# Mutating a minibinder against a bacterial dehydratase

A phenylalanine juts from a beta strand of 4a-hydroxytetrahydrobiopterin dehydratase from Chromatiaceae, offering its oily ring to any partner. Our 80-residue minibinder starts with its first helix lying over that ring and its second strand paired with the target's strand.

Target: MRNESHKGESHEGPGWHGWTRRERPLRLERRLEFPDYEATRVFLEQAGELSEAMDVYPNLSFGRTYANLTIFADEDSGELTAQAQTFAERIEQLLG

Starting binder: QILLAKSGSYSELVEEALEIFEEELEYLREELGEEGEEGEEELEKYFVFIFSREPTEEEIEEAKEKYSSKDAEPFYIYFQ

All structures and effects here come from computation, not from experiments. Each mutant makes three changes to the parent sequence, the best binder so far, and they carry forward only where stated.

## Ala17Phe, Leu18Glu, Glu22Tyr

In the first helix, Ala17 and Leu18 touch target Phe62, while Glu22 hydrogen-bonds to target Tyr37. Would you call this mutant a stronger or weaker binder?

Result: Much weaker, by prediction.

No reliable complex emerges. Crowding at position 17 or a charge among oily residues at 18 could be responsible.

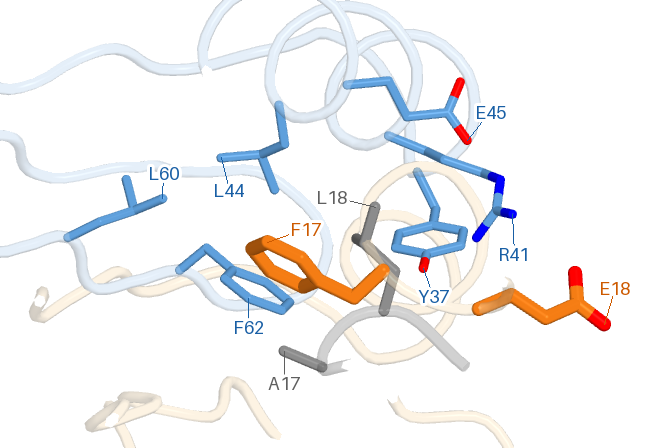
Leu18Glu and Ala17Phe, overlaid on the parent's pose near target Tyr37, Leu44 and Phe62, with old side chains gray, new ones orange and target residues blue. Throughout, dashed lines are the polar contacts of just the one model drawn; the discussion ignores those that don't recur across predictions.

## Leu4Arg, Tyr10Phe, Ser52Ala

Tyr10 hydrogen-bonds to the backbone of target Pro58, and Ser52 to target Tyr57 and Asn59. Leu4 has no steady partner. What is the expected outcome?

Result: Probably unchanged binding.

Both hydroxyls and their bonds disappear, but Phe10 reaches target Leu60, which may compensate. Arg4 stays uninvolved.

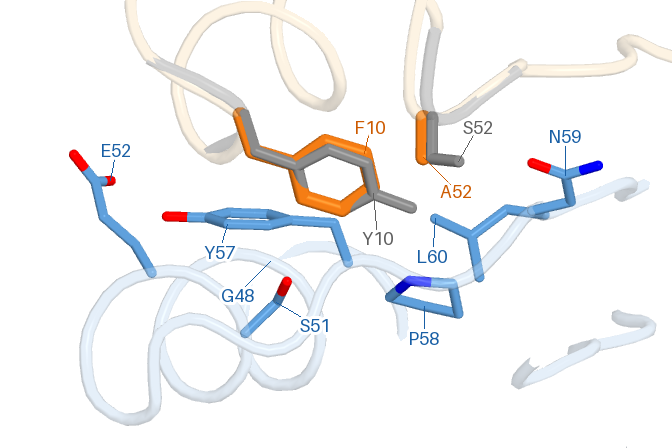
Tyr10Phe and Ser52Ala beside target Tyr57, Pro58, Asn59 and Leu60.

## Leu43Met, Phe47Ile, Lys70Pro

Leu43 only grazes target Arg64, Phe47 brushes target Phe62, Gly63 and Tyr66, and Lys70 makes no lasting contact. What happens to affinity?

Result: Predicted affinity rises sharply, and this becomes the parent sequence.

Met43 rests against target Arg64, and Ile47 against target Ser61 and Tyr66. Branched isoleucine suits a strand, and proline may stiffen its loop, but the three contributions cannot be separated.

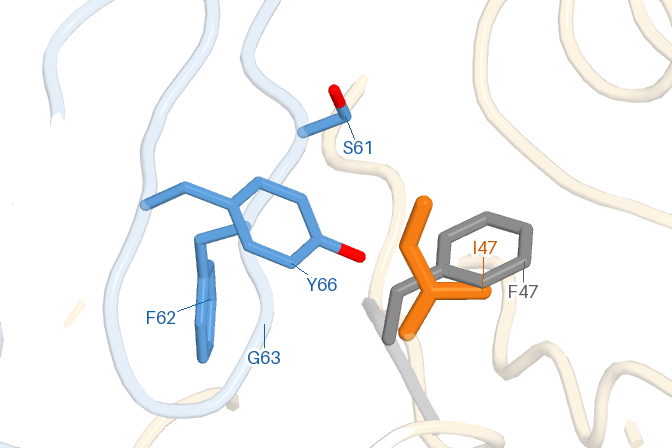
Phe47Ile near target Ser61, Phe62 and Tyr66.

## Tyr10Phe, Phe49Val, Tyr67Gln

Tyr10 lies against target Ser51, Tyr57 and Pro58. On the pairing strand, Phe49 covers target Ser61, and in the third helix, Tyr67 meets target Asn68. How does binding change?

Result: The mutations erode predicted binding.

Val49 hardly reaches the target, and Gln67 loses contact. Since Tyr10Phe was tolerated earlier, losing the other two aromatic rings is the likelier cause.

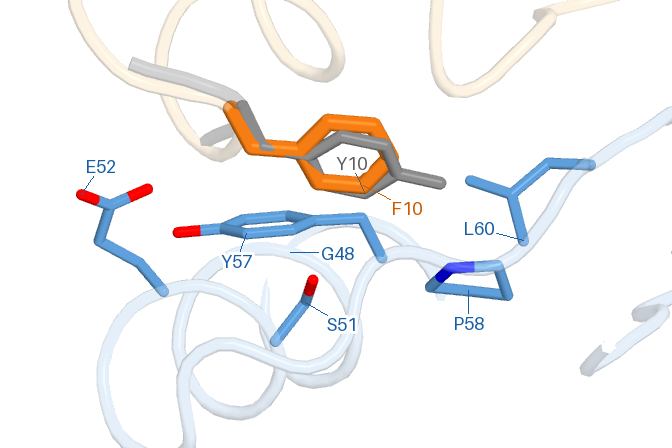
Tyr10Phe among target Ser51, Tyr57, Pro58 and Leu60.

## Tyr10Phe, Ser11Ala, Glu30Lys

Tyr10 bonds to target Pro58, neighboring Ser11 touches target Glu52, and Glu30 sits outside the interface. Does this mutant bind better or worse than the parent sequence?

Result: Better, in the model, and all three mutations are kept.

Phe10 adds target Leu60, Ala11 leans on target Glu49, and Lys30 remains free. Tyr10Phe has brought no gain in other company, so alanine's preference for helices may be helping.

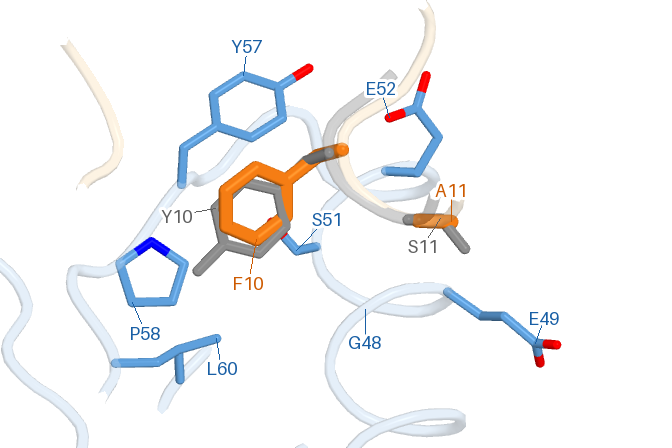
Tyr10Phe and Ser11Ala near target Glu49, Glu52 and Leu60.

## Phe10Tyr, Val48Glu, Ile50Val

Val48 and Ile50 pair with target Phe62 and Leu60 through backbone hydrogen bonds and also nestle against them. Phe10 shares that leucine. What do you predict for target engagement?

Result: Probably weaker engagement.

The strand pairing survives, and Tyr10 bonds to target Pro58 but leaves Leu60. A charge beside target Phe62 and a shorter side chain on Leu60 plausibly make a poorer hydrophobic seal.

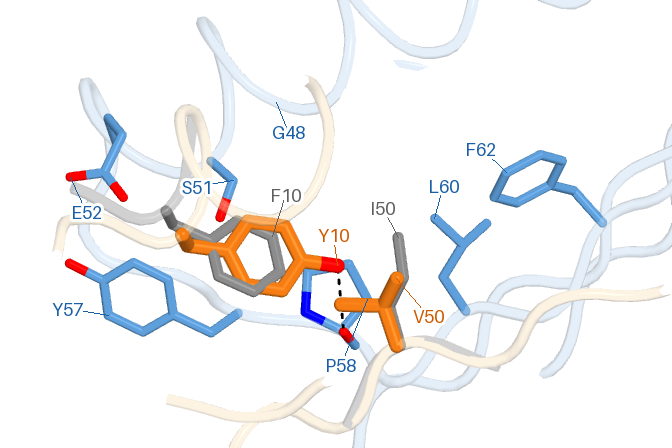
Phe10Tyr and Ile50Val near target Pro58, Leu60 and Phe62.

## Glu15Arg, Tyr27Glu, Arg53Lys

Glu15 sits near target Glu49, another negative charge. Loop residue Arg53 forms a salt bridge with target Glu75, and Tyr27 has no partner. Is the mutant a stronger or weaker binder?

Result: Stronger, as computed, making it the new parent sequence.

Arg15 now bridges to target Glu49, while Lys53 preserves the existing bridge and Glu27 stays clear. Turning repulsion into attraction is the simplest explanation, though it is not tested alone.

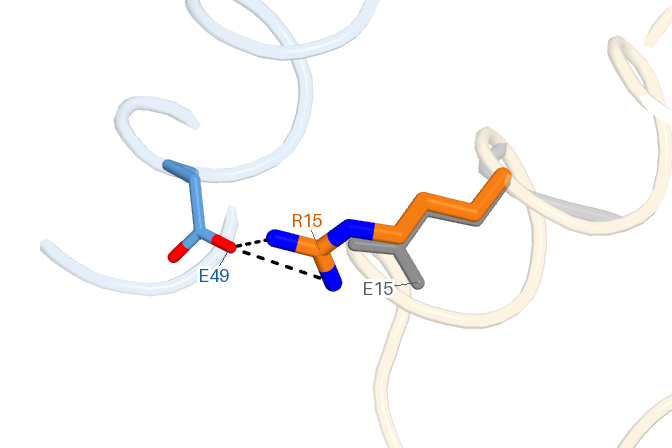
Glu15Arg beside target Glu49.

## Ser7Lys, Phe10Tyr, Ser68Gly

Both serines occupy loops without steady target contact, while Phe10 touches target Ser51, Tyr57, Pro58 and Leu60. What outcome should we expect?

Result: Binding is expected to diminish greatly.

Tyr10 keeps those neighbors, and neither Lys7 nor Gly68 engages. Ile47 slips off target Ser61 and Ser52 loses its bond to target Tyr57, but the contacts do not explain so large a drop.

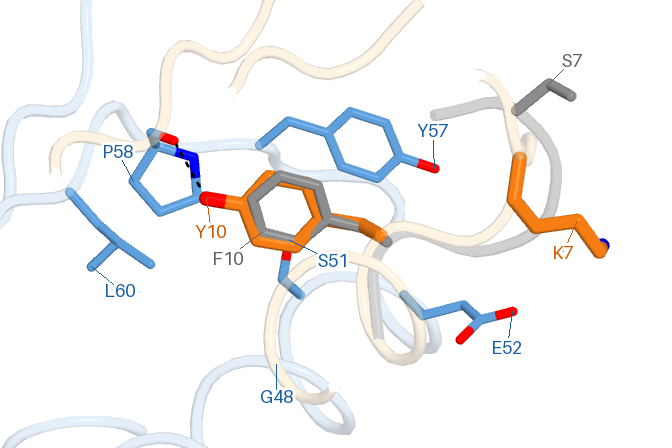
Phe10Tyr and Ser7Lys, with target Ser51, Tyr57 and Pro58.

## Ala11Arg, Val14Ile, Ile47Gly

Ala11 touches target Glu49, Val14 meets target Leu44 and Gly48, and Ile47 covers target Ser61 and Tyr66. Where does affinity go?

Result: Modelled affinity falls steeply.

Arg11 gains a salt bridge to target Glu52, and Ile14 contacts target Leu44 and Leu60, but Gly47 makes only glancing contact. Glycine removes a side chain and may loosen the pairing strand, perhaps outweighing the new bridge.

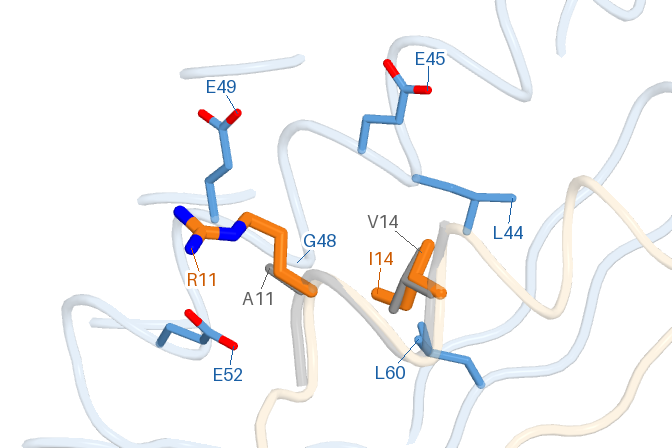
Val14Ile and Ala11Arg near target Leu44, Glu49, Glu52 and Leu60.

## Phe10Asp, Glu22Gln, Tyr67Leu

Phe10 sits against target Pro58 and Leu60. Glu22 hydrogen-bonds to target Tyr37, and Tyr67 to target Thr70. What do these mutations do?

Result: They severely erode predicted binding.

Asp10 bonds to target Ser51 but abandons Pro58 and Leu60. Gln22 loses the hydrogen bond, and Leu67 disengages. A short, charged side chain probably suits the ring's oily niche poorly, though all three changes may hurt.

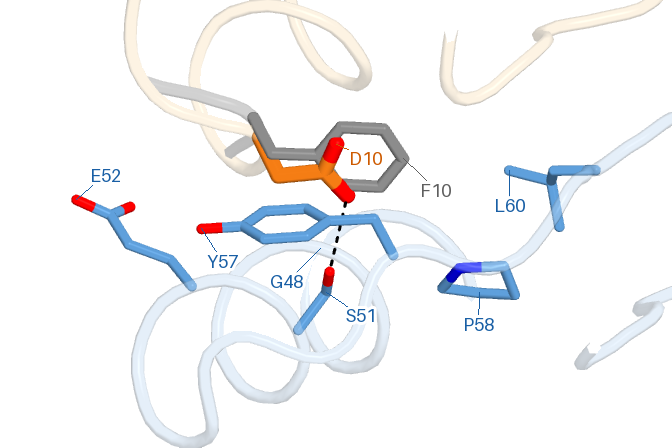
Phe10Asp among target Ser51, Tyr57, Pro58 and Leu60.

## Phe10Tyr, Ser52Ala, Glu73Val

Phe10 and Ser52 both touch target Tyr57, with Ser52 also bonding to target Asn59. Glu73 lies outside the interface. Is binding better or worse?

Result: Neither; predicted binding looks about equal.

Ala52 keeps a backbone bond to target Asn59 but loses the hydroxyl's bonds. Tyr10 gains one to target Pro58, possibly an even trade. Val73 finds no partner.

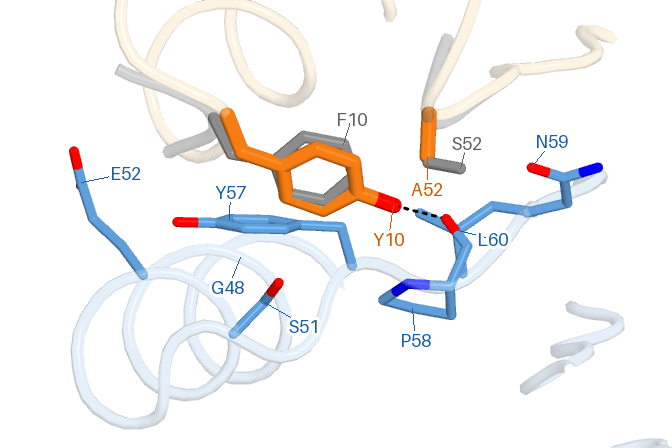
Phe10Tyr and Ser52Ala beside target Tyr57, Pro58 and Asn59.

## Phe21Asp, Glu44Tyr, Lys66Leu

Phe21 spans target Tyr37, Phe62, Gly63 and Arg64. Glu44 forms a salt bridge with target Arg64, and Lys66 with target Glu29. What follows for engagement?

Result: Far weaker engagement is predicted.

The modelled complex is too uncertain to read contacts from. Replacing a broadly packed ring with a charge, while removing both bridges, probably strips this end of the interface of its support.

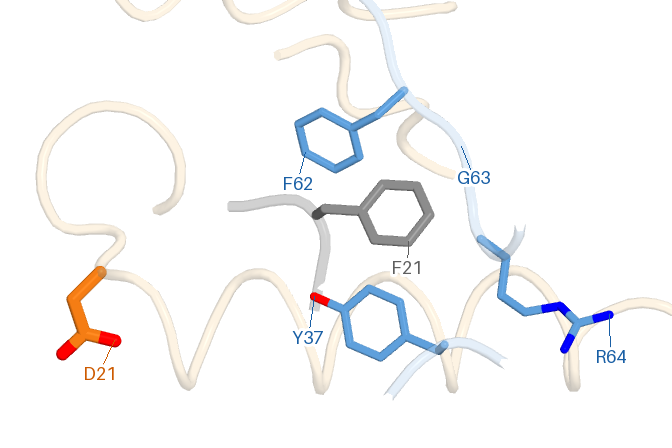
Phe21Asp, overlaid on the parent's pose near target Tyr37, Phe62 and Arg64.

## Phe10Tyr, Ser52Ala, Ile77Phe

Phe10 contacts target Leu60, and Ser52 bonds to target Tyr57 and Asn59. Ile77, in the third strand, has no steady contact. Would this binder be stronger or weaker?

Result: Neither; it is predicted to be comparable to the parent sequence.

Tyr10 again bonds to target Pro58, this time leaving Leu60, and Phe77 stays out of contact. The serine hydroxyl once more looks dispensable.

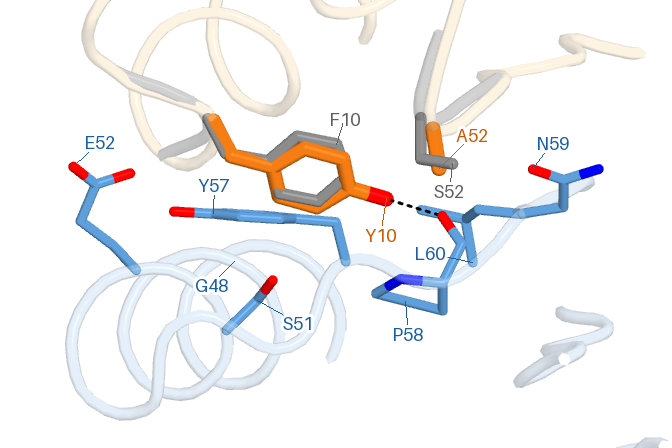
Phe10Tyr and Ser52Ala near target Pro58, Asn59 and Leu60.

## Phe10His, Ala17Ile, Phe49Ala

Phe10 rests on target Pro58 and Leu60, Ala17 on target Phe62, and Phe49 on target Ser61. What is the likely outcome?

Result: Greatly diminished binding, by prediction.

His10 loses both of those contacts, and Ala49 scarcely reaches the target. Ile17 still touches target Phe62, but Leu18 leaves target Tyr37. Lost hydrophobic surface and crowding under the helix could each contribute.

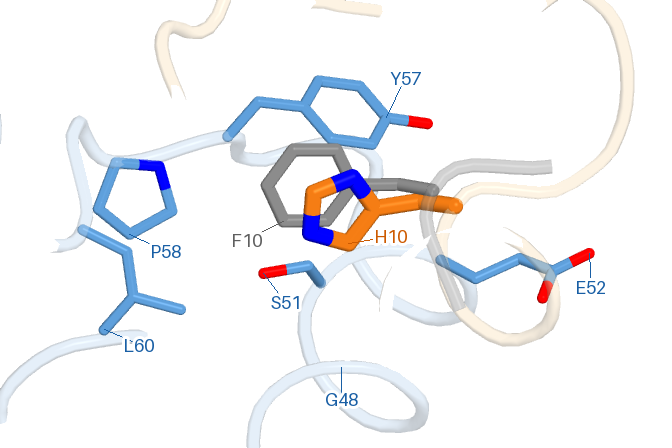
Phe10His near target Gly48, Ser51 and Tyr57.

## Glu22Ala, Lys53Leu, Phe79Ile

Glu22 bonds to target Tyr37, Lys53 pairs with target Glu75, and Phe79 reaches target Tyr57 from the third strand. What happens to affinity?

Result: Computed affinity falls.

Ala22 merely skims target Tyr37, while Leu53 and Ile79 lose their partners. Leu18 gains a backbone hydrogen bond with that tyrosine, apparently too little to offset the losses.

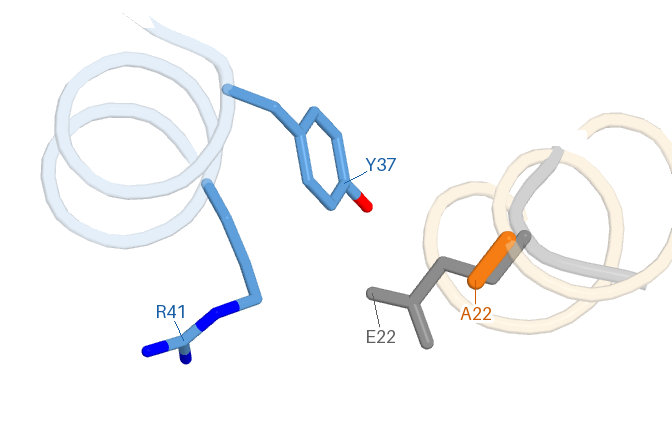
Glu22Ala beside target Tyr37 and Arg41.

## Ala17Ile, Ile50Ala, Tyr67Glu

Ala17 faces target Phe62, Ile50 covers target Leu60, and Tyr67 meets target Asn68 and Thr70. How do these mutations change binding?

Result: They erode it heavily in the model.

Ile17 and Ala50 keep their partners, Glu67 bonds to target Tyr66 instead, and Phe10 loses target Leu60. Adding bulk at 17 while removing it at 50 may distort the fit, even where contacts persist.

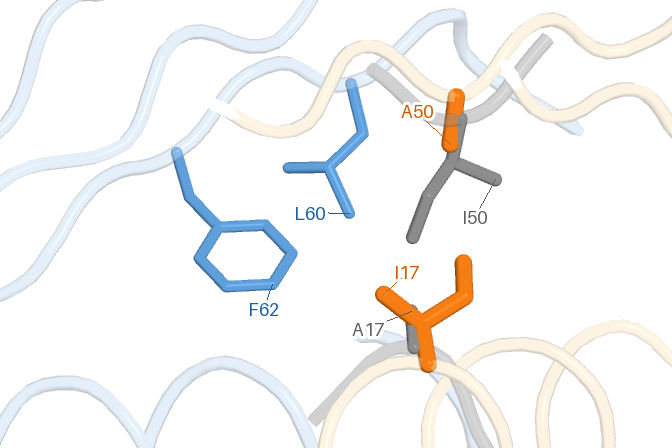
Ile50Ala and Ala17Ile against target Leu60 and Phe62.

## What this target wants

The best design combines Leu43Met, Phe47Ile and Lys70Pro; Tyr10Phe, Ser11Ala and Glu30Lys; and Glu15Arg, Tyr27Glu and Arg53Lys. Its interface is confidently modelled, and its predicted binding is far better than the starting binder's.

Final binder: QILLAKSGSFAELVREALEIFEEELEELRKELGEEGEEGEEEMEKYIVFIFSKEPTEEEIEEAKEKYSSPDAEPFYIYFQ

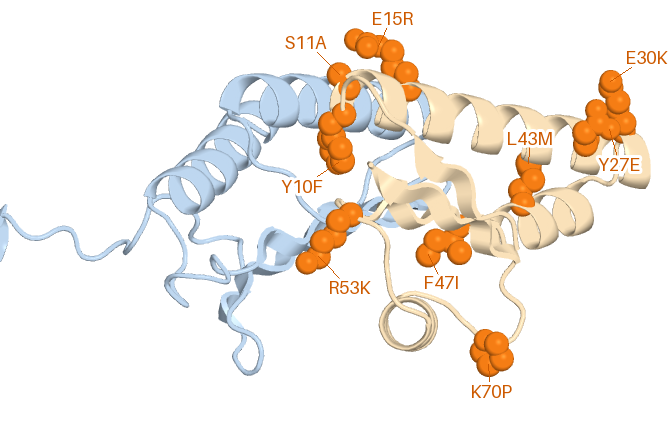
The final complex, with the target pale blue, the binder pale orange and side chains that differ from the start as orange spheres.

The predictions favor a hydrophobic strand paired with target Leu60 and Phe62. Binder Val48 and Ile50 supply the backbone bonds, while Ile47 and Phe49 cover target Ser61. Alongside, the first helix does best with phenylalanine or tyrosine at 10, small alanine at 17, and hydrophobic Leu18 and Phe21 around target Phe62.

Around this core, they favor complementary partners: binder Arg15 for target Glu49, Glu44 for target Arg64, a positive residue at 53 for target Glu75, and Lys66 for target Glu29. The best design also keeps binder Glu22, Tyr67 and Phe79 in contact.

They argue against acids at binder positions 10, 18, 21 and 48, extra bulk at 17, and trimming 47, 49 or 50 to small side chains. Each warning is an inference, because every mutation arrives with two others.